User: How can a nanobody grip a site where greasy side chains lie among charged ones? The target is the bacterial UPF0235 protein UU76_C0008G0013.

Target: MRVTVFVKLKAKQEKIEKISDTELQVWLREQPVEGKANKELIKLLAKHLKVPQKNIEIISGKTSKHKILEIIM

Starting nanobody: QVQLVESGGGLVQAGDSLRLSCAASGRTFNNAAAGWFRQAPGKERERVASISWSGSRTDYADSVKGRFTISRDNAKRTLYLQMNTLKPEDTAVYYCAARRLLEPYYWGQGTQVTVSS

This is the structural model for those sequences.
């Protein structure tokens, strides 16, 4: 599935909220440093969706707060 | 609602090939992740192959890599599993599955594949 993710950094808590059938809002505690947020995003989503981390790929917006992900089961 | 119906199962000899099909009906199958799972008697259901809705990403269980190929035709709302070089260990009920964002899996009824020596 292809998913648009809106990322908020430096949040008090990690959180996932569904905006639509294809859109998520995600809050991370991480600082905006060098793809560290991307690794934490993938880790959080993999845990929540119960899929391997390798099954989640950022296909667009690796340096943006608005990312497009590809997810397989 | 998404409804999934498998076909193409049967009894074959070791070394044979078989092609499974899964027809999706009801609501749009677009932007759904899809895959094939199997369950042998007395075992838990296991993932066999997965494919993105675009077809650009695939993943396979180690036991089937190089022998099985997953594909999809989104215009026909159909998922396929090409199974080559079949082994007795591949004997199972094969299930088509689909998943939408943050939703449970949708399952087909299953199709039996039996591989004899």
């Amino acid at each position: 599935m292809r998913v648009t993710v809106f990322v908020k950094l430096k949040a008090k808590q990690e959180k996932i909220e569904k905006i639509s059938d294809t859109e998520l809002q995600v809050w991370l505690r991480e600082q905006p440093v060098e793809g560290k947020a991307n690794k934490e995003l993938i880790k959080l989503l993999a845990k929540h969706l119960k899929v391997p981390q390798k099954n989640i790929e950022i296909i667009s917006g690796k340096t943006s707060k608005h990312k497009i992900l590809e997810i397989i089961m | 609602q998404v409804q999934l119906v498998e076909s193409g199962g049967g009894l074959v000899q070791a070394g044979d090939s078989l092609r499974l099909s899964c027809a999706a009906s009801g609501r749009t199958f677009n932007n759904a992740a899809a895959g094939w799972f199997r369950q042998a008697p007395g075992k838990e259901r296991e993932r066999v192959a997965s494919i993105s809705w675009s077809g650009s990403r695939t993943d396979y269980a180690d036991s089937v890599k190089g022998r099985f190929t997953i594909s999809r035709d989104n215009a026909k709302r159909t998922l396929y599993l090409q199974m080559n070089t079949l082994k007795p260990e591949d004997t199972a009920v094969y299930y088509c599955a689909a998943r939408r964002l943050l939703e449970p899996y949708y399952w087909g009824q299953g199709t039996q594949v039996t591989v004899s020596s």

Expert: It must cover the greasy parts without stranding charges. Every structure and binding change here is computed, not measured. Numbering is sequential along each chain. Changes are to the binder, and the residues they contact are the target's.

User: Alanine 33, on Met1 and Met73, goes to leucine, and alanine 34, grazing Met73, to valine. Does that favour binding?

Expert: The prediction favours it, making this candidate the parent. Leu33 also reaches Ile71 and Ile72, while Val34 still only grazes. Fuller hydrophobic packing probably explains it.

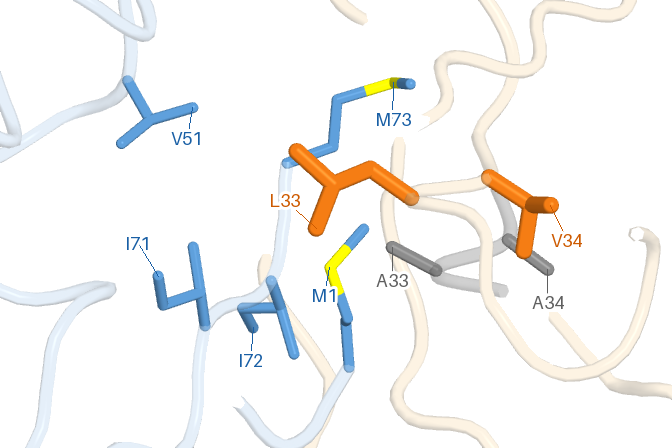
Alanine 33 to leucine and alanine 34 to valine by target Met1 and Ile71–Met73, with old side chains gray, new orange and target blue. Dashes in these pictures mark polar contacts in a single prediction; a bond that most other predictions lack is treated as absent in the text.

User: Asparagine 30 to leucine and tryptophan 53 to serine replace residues without steady contacts. Leucine 101, on Met1, Val3, Asp21, Thr22 and Leu24, goes to isoleucine. Help or hurt?

Expert: Predicted to help, so all carry forward. Ile101 trades Val3 and Thr22 for Lys18 and Leu49, keeping its backbone hydrogen bond to Lys18. It may fit better, though the others' new glancing contacts could contribute.

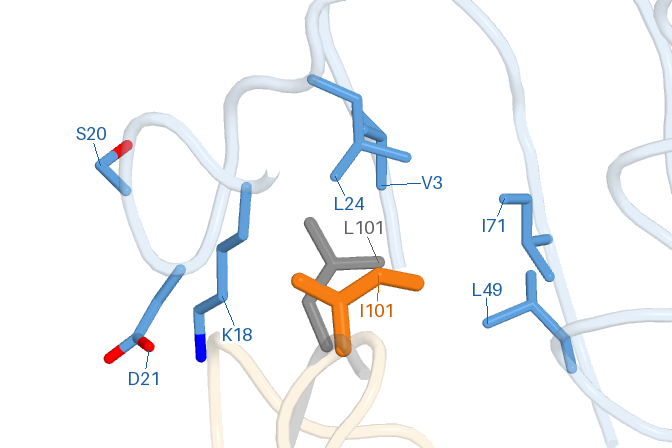
Leucine 101 to isoleucine, with target Lys18, Leu24 and Leu49.

User: Leucine 33 to alanine shortens the side chain on Ile71 and Ile72, and arginine 99, bonded to Leu49's backbone, goes to aspartate. Would the hold loosen?

Expert: Yes, greatly, in the prediction, and no reliable pose emerges. Alanine reaches less far, and aspartate cannot donate that hydrogen bond.

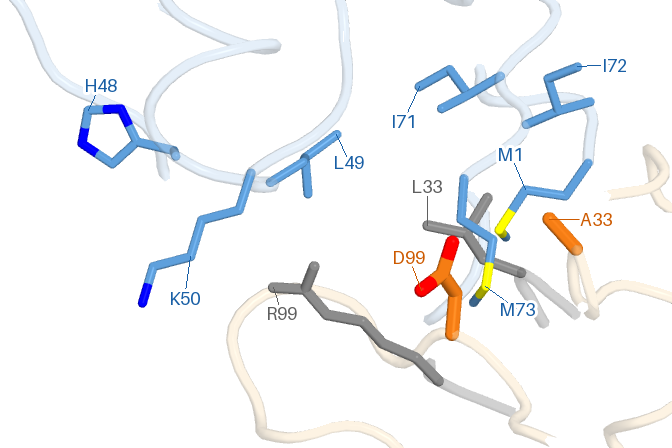
Leucine 33 to alanine and arginine 99 to aspartate, laid onto the parent's pose by target Leu49 and Ile71.

User: Take alanine 32, grazing Met1, to lysine; arginine 100, paired with Asp21, to histidine; and isoleucine 101, on Leu24 and Leu49, to arginine. Favoured or disfavoured?

Expert: Strongly disfavoured, by prediction. The pose shifts, Lys32 and His100 lack steady contacts, and Arg101 leaves both leucines, which probably suit a charge poorly.

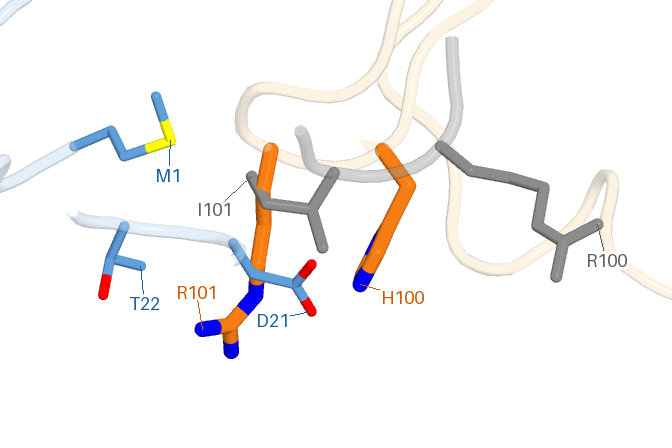
Isoleucine 101 to arginine and arginine 100 to histidine by target Met1, Asp21 and Thr22, with the parent laid onto the new pose.

User: Does it help to change alanine 32, near Met1, to serine; serine 50, bonded to Met73's backbone, to arginine; and glutamate 103, paired with Lys18, to alanine?

Expert: It is predicted to hurt badly, leaving no trustworthy pose. Arginine may crowd Met73, and alanine cannot form the salt bridge.

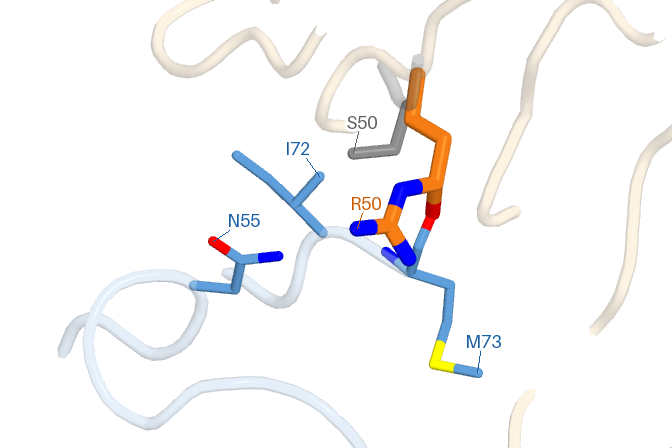
Serine 50 to arginine, with target Ile72 and Met73.

User: Would serine 50 to isoleucine and alanine 97 to leucine, both beside Met73, loosen the hold?

Expert: Yes, the predicted hold is far weaker, with the pose uncertain. Both add bulk where room may be scarce.

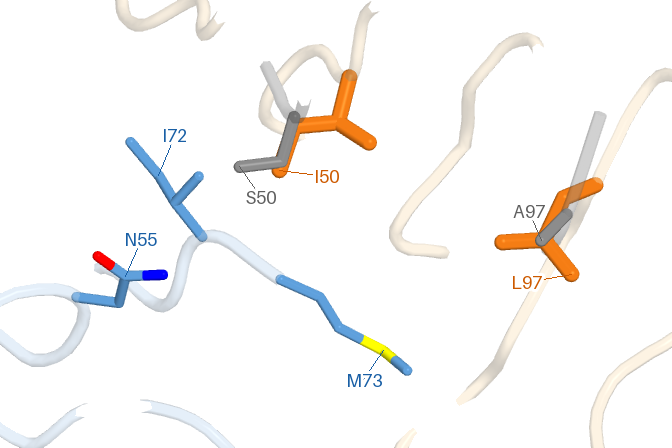
Serine 50 to isoleucine and alanine 97 to leucine, with target Ile72 and Met73.

User: Consider glycine 35, grazing Met73, to aspartate; serine 53, grazing Glu70, to leucine; and arginine 57, paired with Glu57, to serine. Is binding favoured?

Expert: It is predicted to suffer greatly, without a dependable pose. Losing the salt bridge or burying aspartate could be responsible.

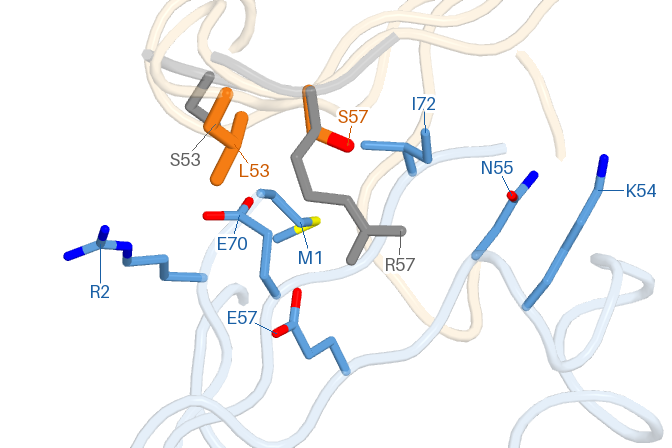
Arginine 57 to serine and serine 53 to leucine, laid onto the parent's pose by target Glu57 and Glu70.

User: What about alanine 32, near Met1, to methionine; serine 52, on Glu70, to tyrosine; and arginine 100, paired with Asp21, to lysine? Help or hurt?

Expert: Hurts, the prediction says. Met32 still grazes, Lys100 keeps the salt bridge, and Tyr52 hydrogen-bonds to Glu70 and reaches Met1 and Ile72. These contacts don't explain the decline.

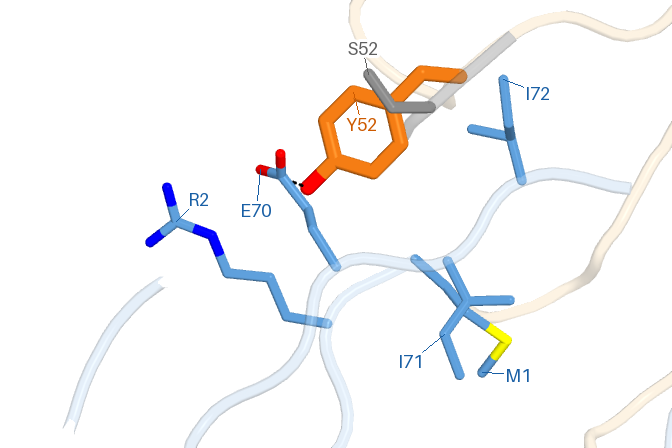
Serine 52 to tyrosine, with target Met1, Glu70 and Ile72.

User: Suppose asparagine 31, on Thr22, goes to phenylalanine; serine 52, on Glu70, to leucine; and arginine 99, on Leu49, to glycine. A looser hold?

Expert: Yes, far looser as modelled. Phe31 meets Arg2 and Leu52 gains Ile71 and Ile72, but Gly99 leaves Leu49 and binder Leu33 loses Met1, Ile71 and Ile72. The gains seem not to cover the losses.

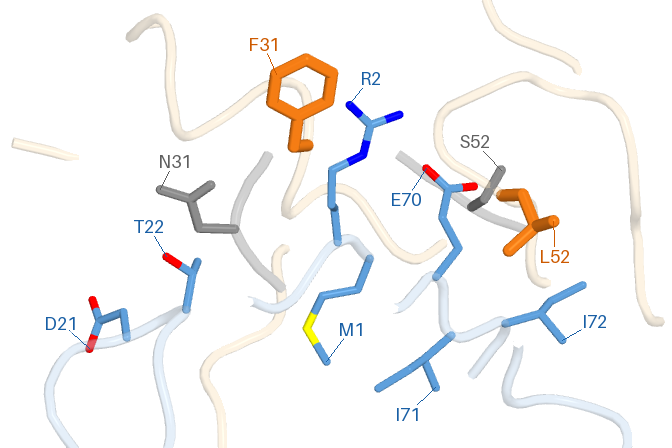
Serine 52 to leucine and asparagine 31 to phenylalanine, with target Arg2, Ile71 and Ile72.

User: Is binding favoured by leucine 30, grazing Met1, to isoleucine; threonine 58, grazing Ile72, to histidine; and leucine 102, on Leu24 and Leu49, to valine?

Expert: It is heavily disfavoured in the prediction. Ile30 and His58 contribute little, Val102 packs only on Lys18, and binder Ile101 loses its backbone bond. Valine may be too short for the leucines.

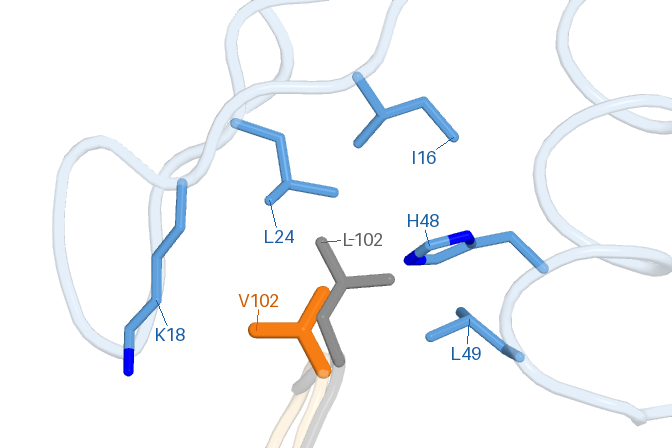
Leucine 102 to valine, with target Lys18, Leu24 and Leu49.

User: Do leucine 30, near Met1, to arginine and leucine 33, on Met1 and Ile71 through Met73, to phenylalanine help or hurt?

Expert: They are predicted to hurt. Arg30 finds no steady partner, Phe33 loses Ile72, and binder Asp59 loses its bond to Asn55. A flat ring may fit less snugly.

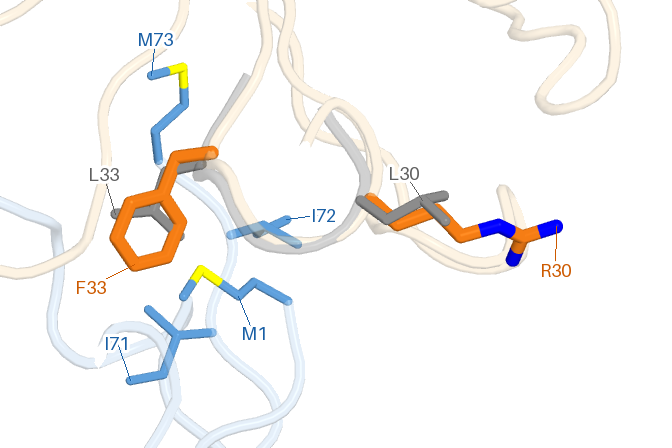
Leucine 33 to phenylalanine and leucine 30 to arginine, with target Met1 and Ile71–Met73.

User: Take serine 52 to alanine and serine 53 to glutamine, both by Glu70, with aspartate 59, bonded to Lys54 and Asn55, to glutamate. Would the hold loosen?

Expert: Yes, the computed hold loosens. Ala52 and Gln53 only brush the target. Glu59 keeps Lys54 but trades Asn55 for Ile72, so aspartate's length may suit better.

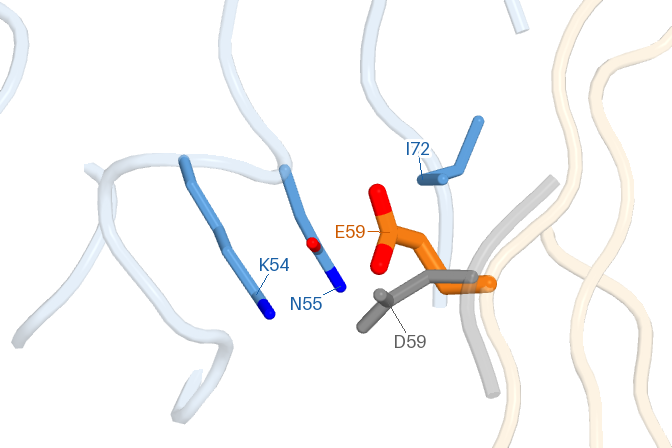
Aspartate 59 to glutamate, with target Lys54, Asn55 and Ile72.

User: How about asparagine 31, on Thr22, to arginine; leucine 33, on Ile71 and Ile72, to phenylalanine; and arginine 99, on Leu49, to tyrosine? Favoured or disfavoured?

Expert: Strongly disfavoured, as predicted, with no credible pose. Phe33 kept a pose earlier, which casts suspicion on its companions.

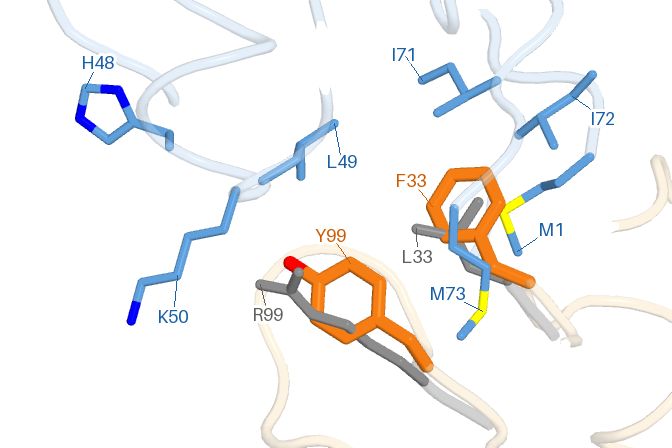
Leucine 33 to phenylalanine and arginine 99 to tyrosine, with target Leu49 and Ile71.

User: Does asparagine 31, on Thr22, to phenylalanine help alongside serine 50, on Met73, to leucine?

Expert: The pair is predicted to hurt greatly. Phe31 has no steady contact, Leu50 trades Met73 for Ile72, and binder Leu33 loses most of its packing. Bulk at 50 again looks disruptive.

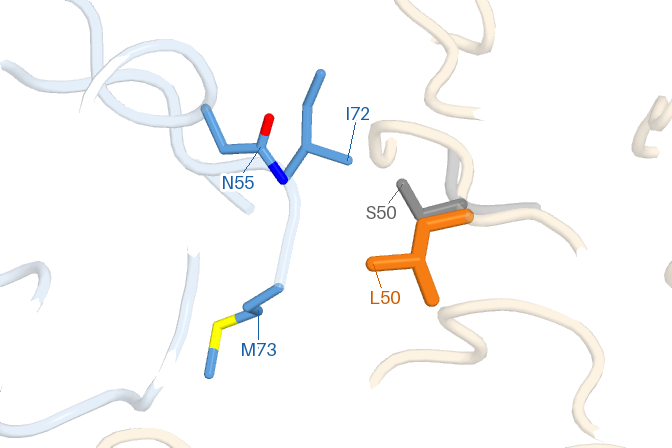
Serine 50 to leucine, with target Ile72 and Met73.

User: Would arginine 100, paired with Asp21, to lysine and isoleucine 101, on Lys18, Leu24 and Leu49, to threonine loosen the hold?

Expert: Yes, the prediction has it loosening. Lys100 keeps the salt bridge, but Thr101 retains only Met1 and Leu24 and loses the backbone bond. It is probably too small and polar.

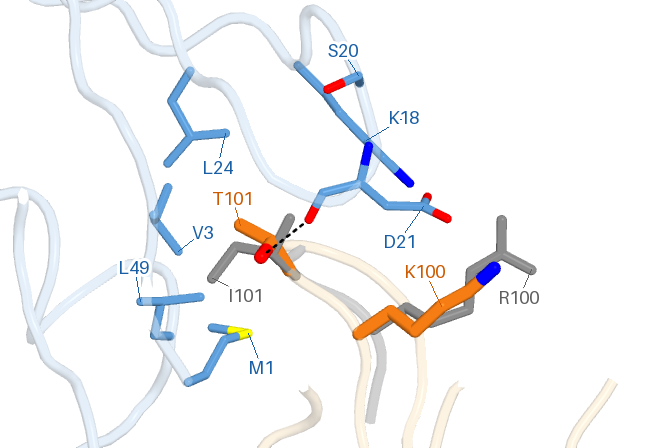
Isoleucine 101 to threonine and arginine 100 to lysine, with target Lys18, Asp21 and Leu24.

User: Consider arginine 100, paired with Asp21 but near Lys18, to tyrosine; proline 104, without steady contact, to aspartate; and tyrosine 105, on Met73, to proline. Is binding favoured?

Expert: It is, by prediction, and this candidate becomes the parent. Tyr100 only grazes the target, while Asp104 and Pro105 lack steady contacts. Binder Arg27 takes over Asp21, also near Lys18, and binder Leu102 gains His48. The loop may settle differently, but no single change can be credited.

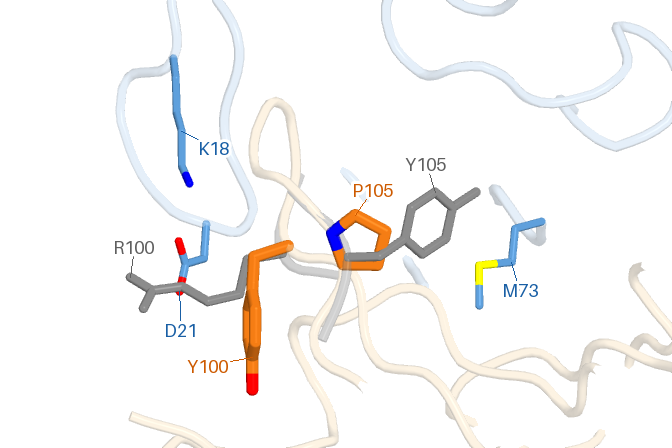
Arginine 100 to tyrosine and tyrosine 105 to proline, with target Lys18, Asp21 and Met73.

User: Take threonine 58, grazing Ile72, to serine; tyrosine 100, grazing Asp21, to phenylalanine; and glutamate 103, paired with Lys18, to glycine. Help or hurt?

Expert: Predicted to hurt. Ser58 still grazes, while Phe100 and Gly103 lose touch. Both the salt bridge and binder Ile101's backbone bond to Lys18 disappear, a plausible cause.

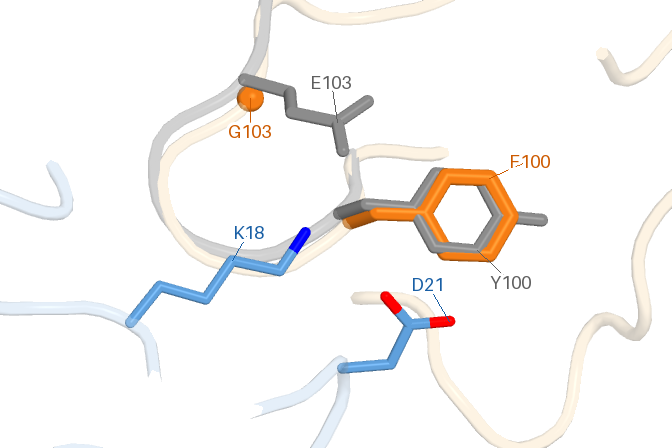
Glutamate 103 to glycine and tyrosine 100 to phenylalanine, with target Lys18 and Asp21.

User: Which design comes out best?

Expert: The parent carrying Leu30, Leu33, Val34, Ser53, Tyr100, Ile101, Asp104 and Pro105. Its predicted binding far exceeds the start's, with moderate confidence in the interface.

Final nanobody: QVQLVESGGGLVQAGDSLRLSCAASGRTFLNALVGWFRQAPGKERERVASISSSGSRTDYADSVKGRFTISRDNAKRTLYLQMNTLKPEDTAVYYCAARYILEDPYWGQGTQVTVSS

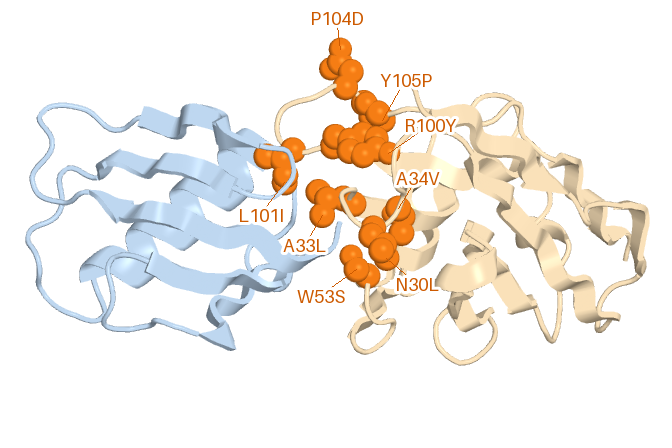
The final complex, target pale blue and binder pale orange, with changed side chains as orange spheres.

User: What does this target want?

Expert: Changes came in groups, so each preference is an inference. The predictions favour aliphatic packing: binder Leu33 on Met1 and Ile71 through Met73, Ile101 on Met1, Leu24 and Leu49, and Leu102 on His48 and Leu49. They favour the binder's small Ser50 and long Arg99 bonding to the backbones of Met73 and Leu49. Charged pairs complete the interface: binder Arg57 with Glu57, Asp59 with Lys54, Glu103 with Lys18, and Arg27 with Asp21. They argue against bulk at binder position 50, a ring at 33, polar residues at 101, shortening 102, and replacing Arg99.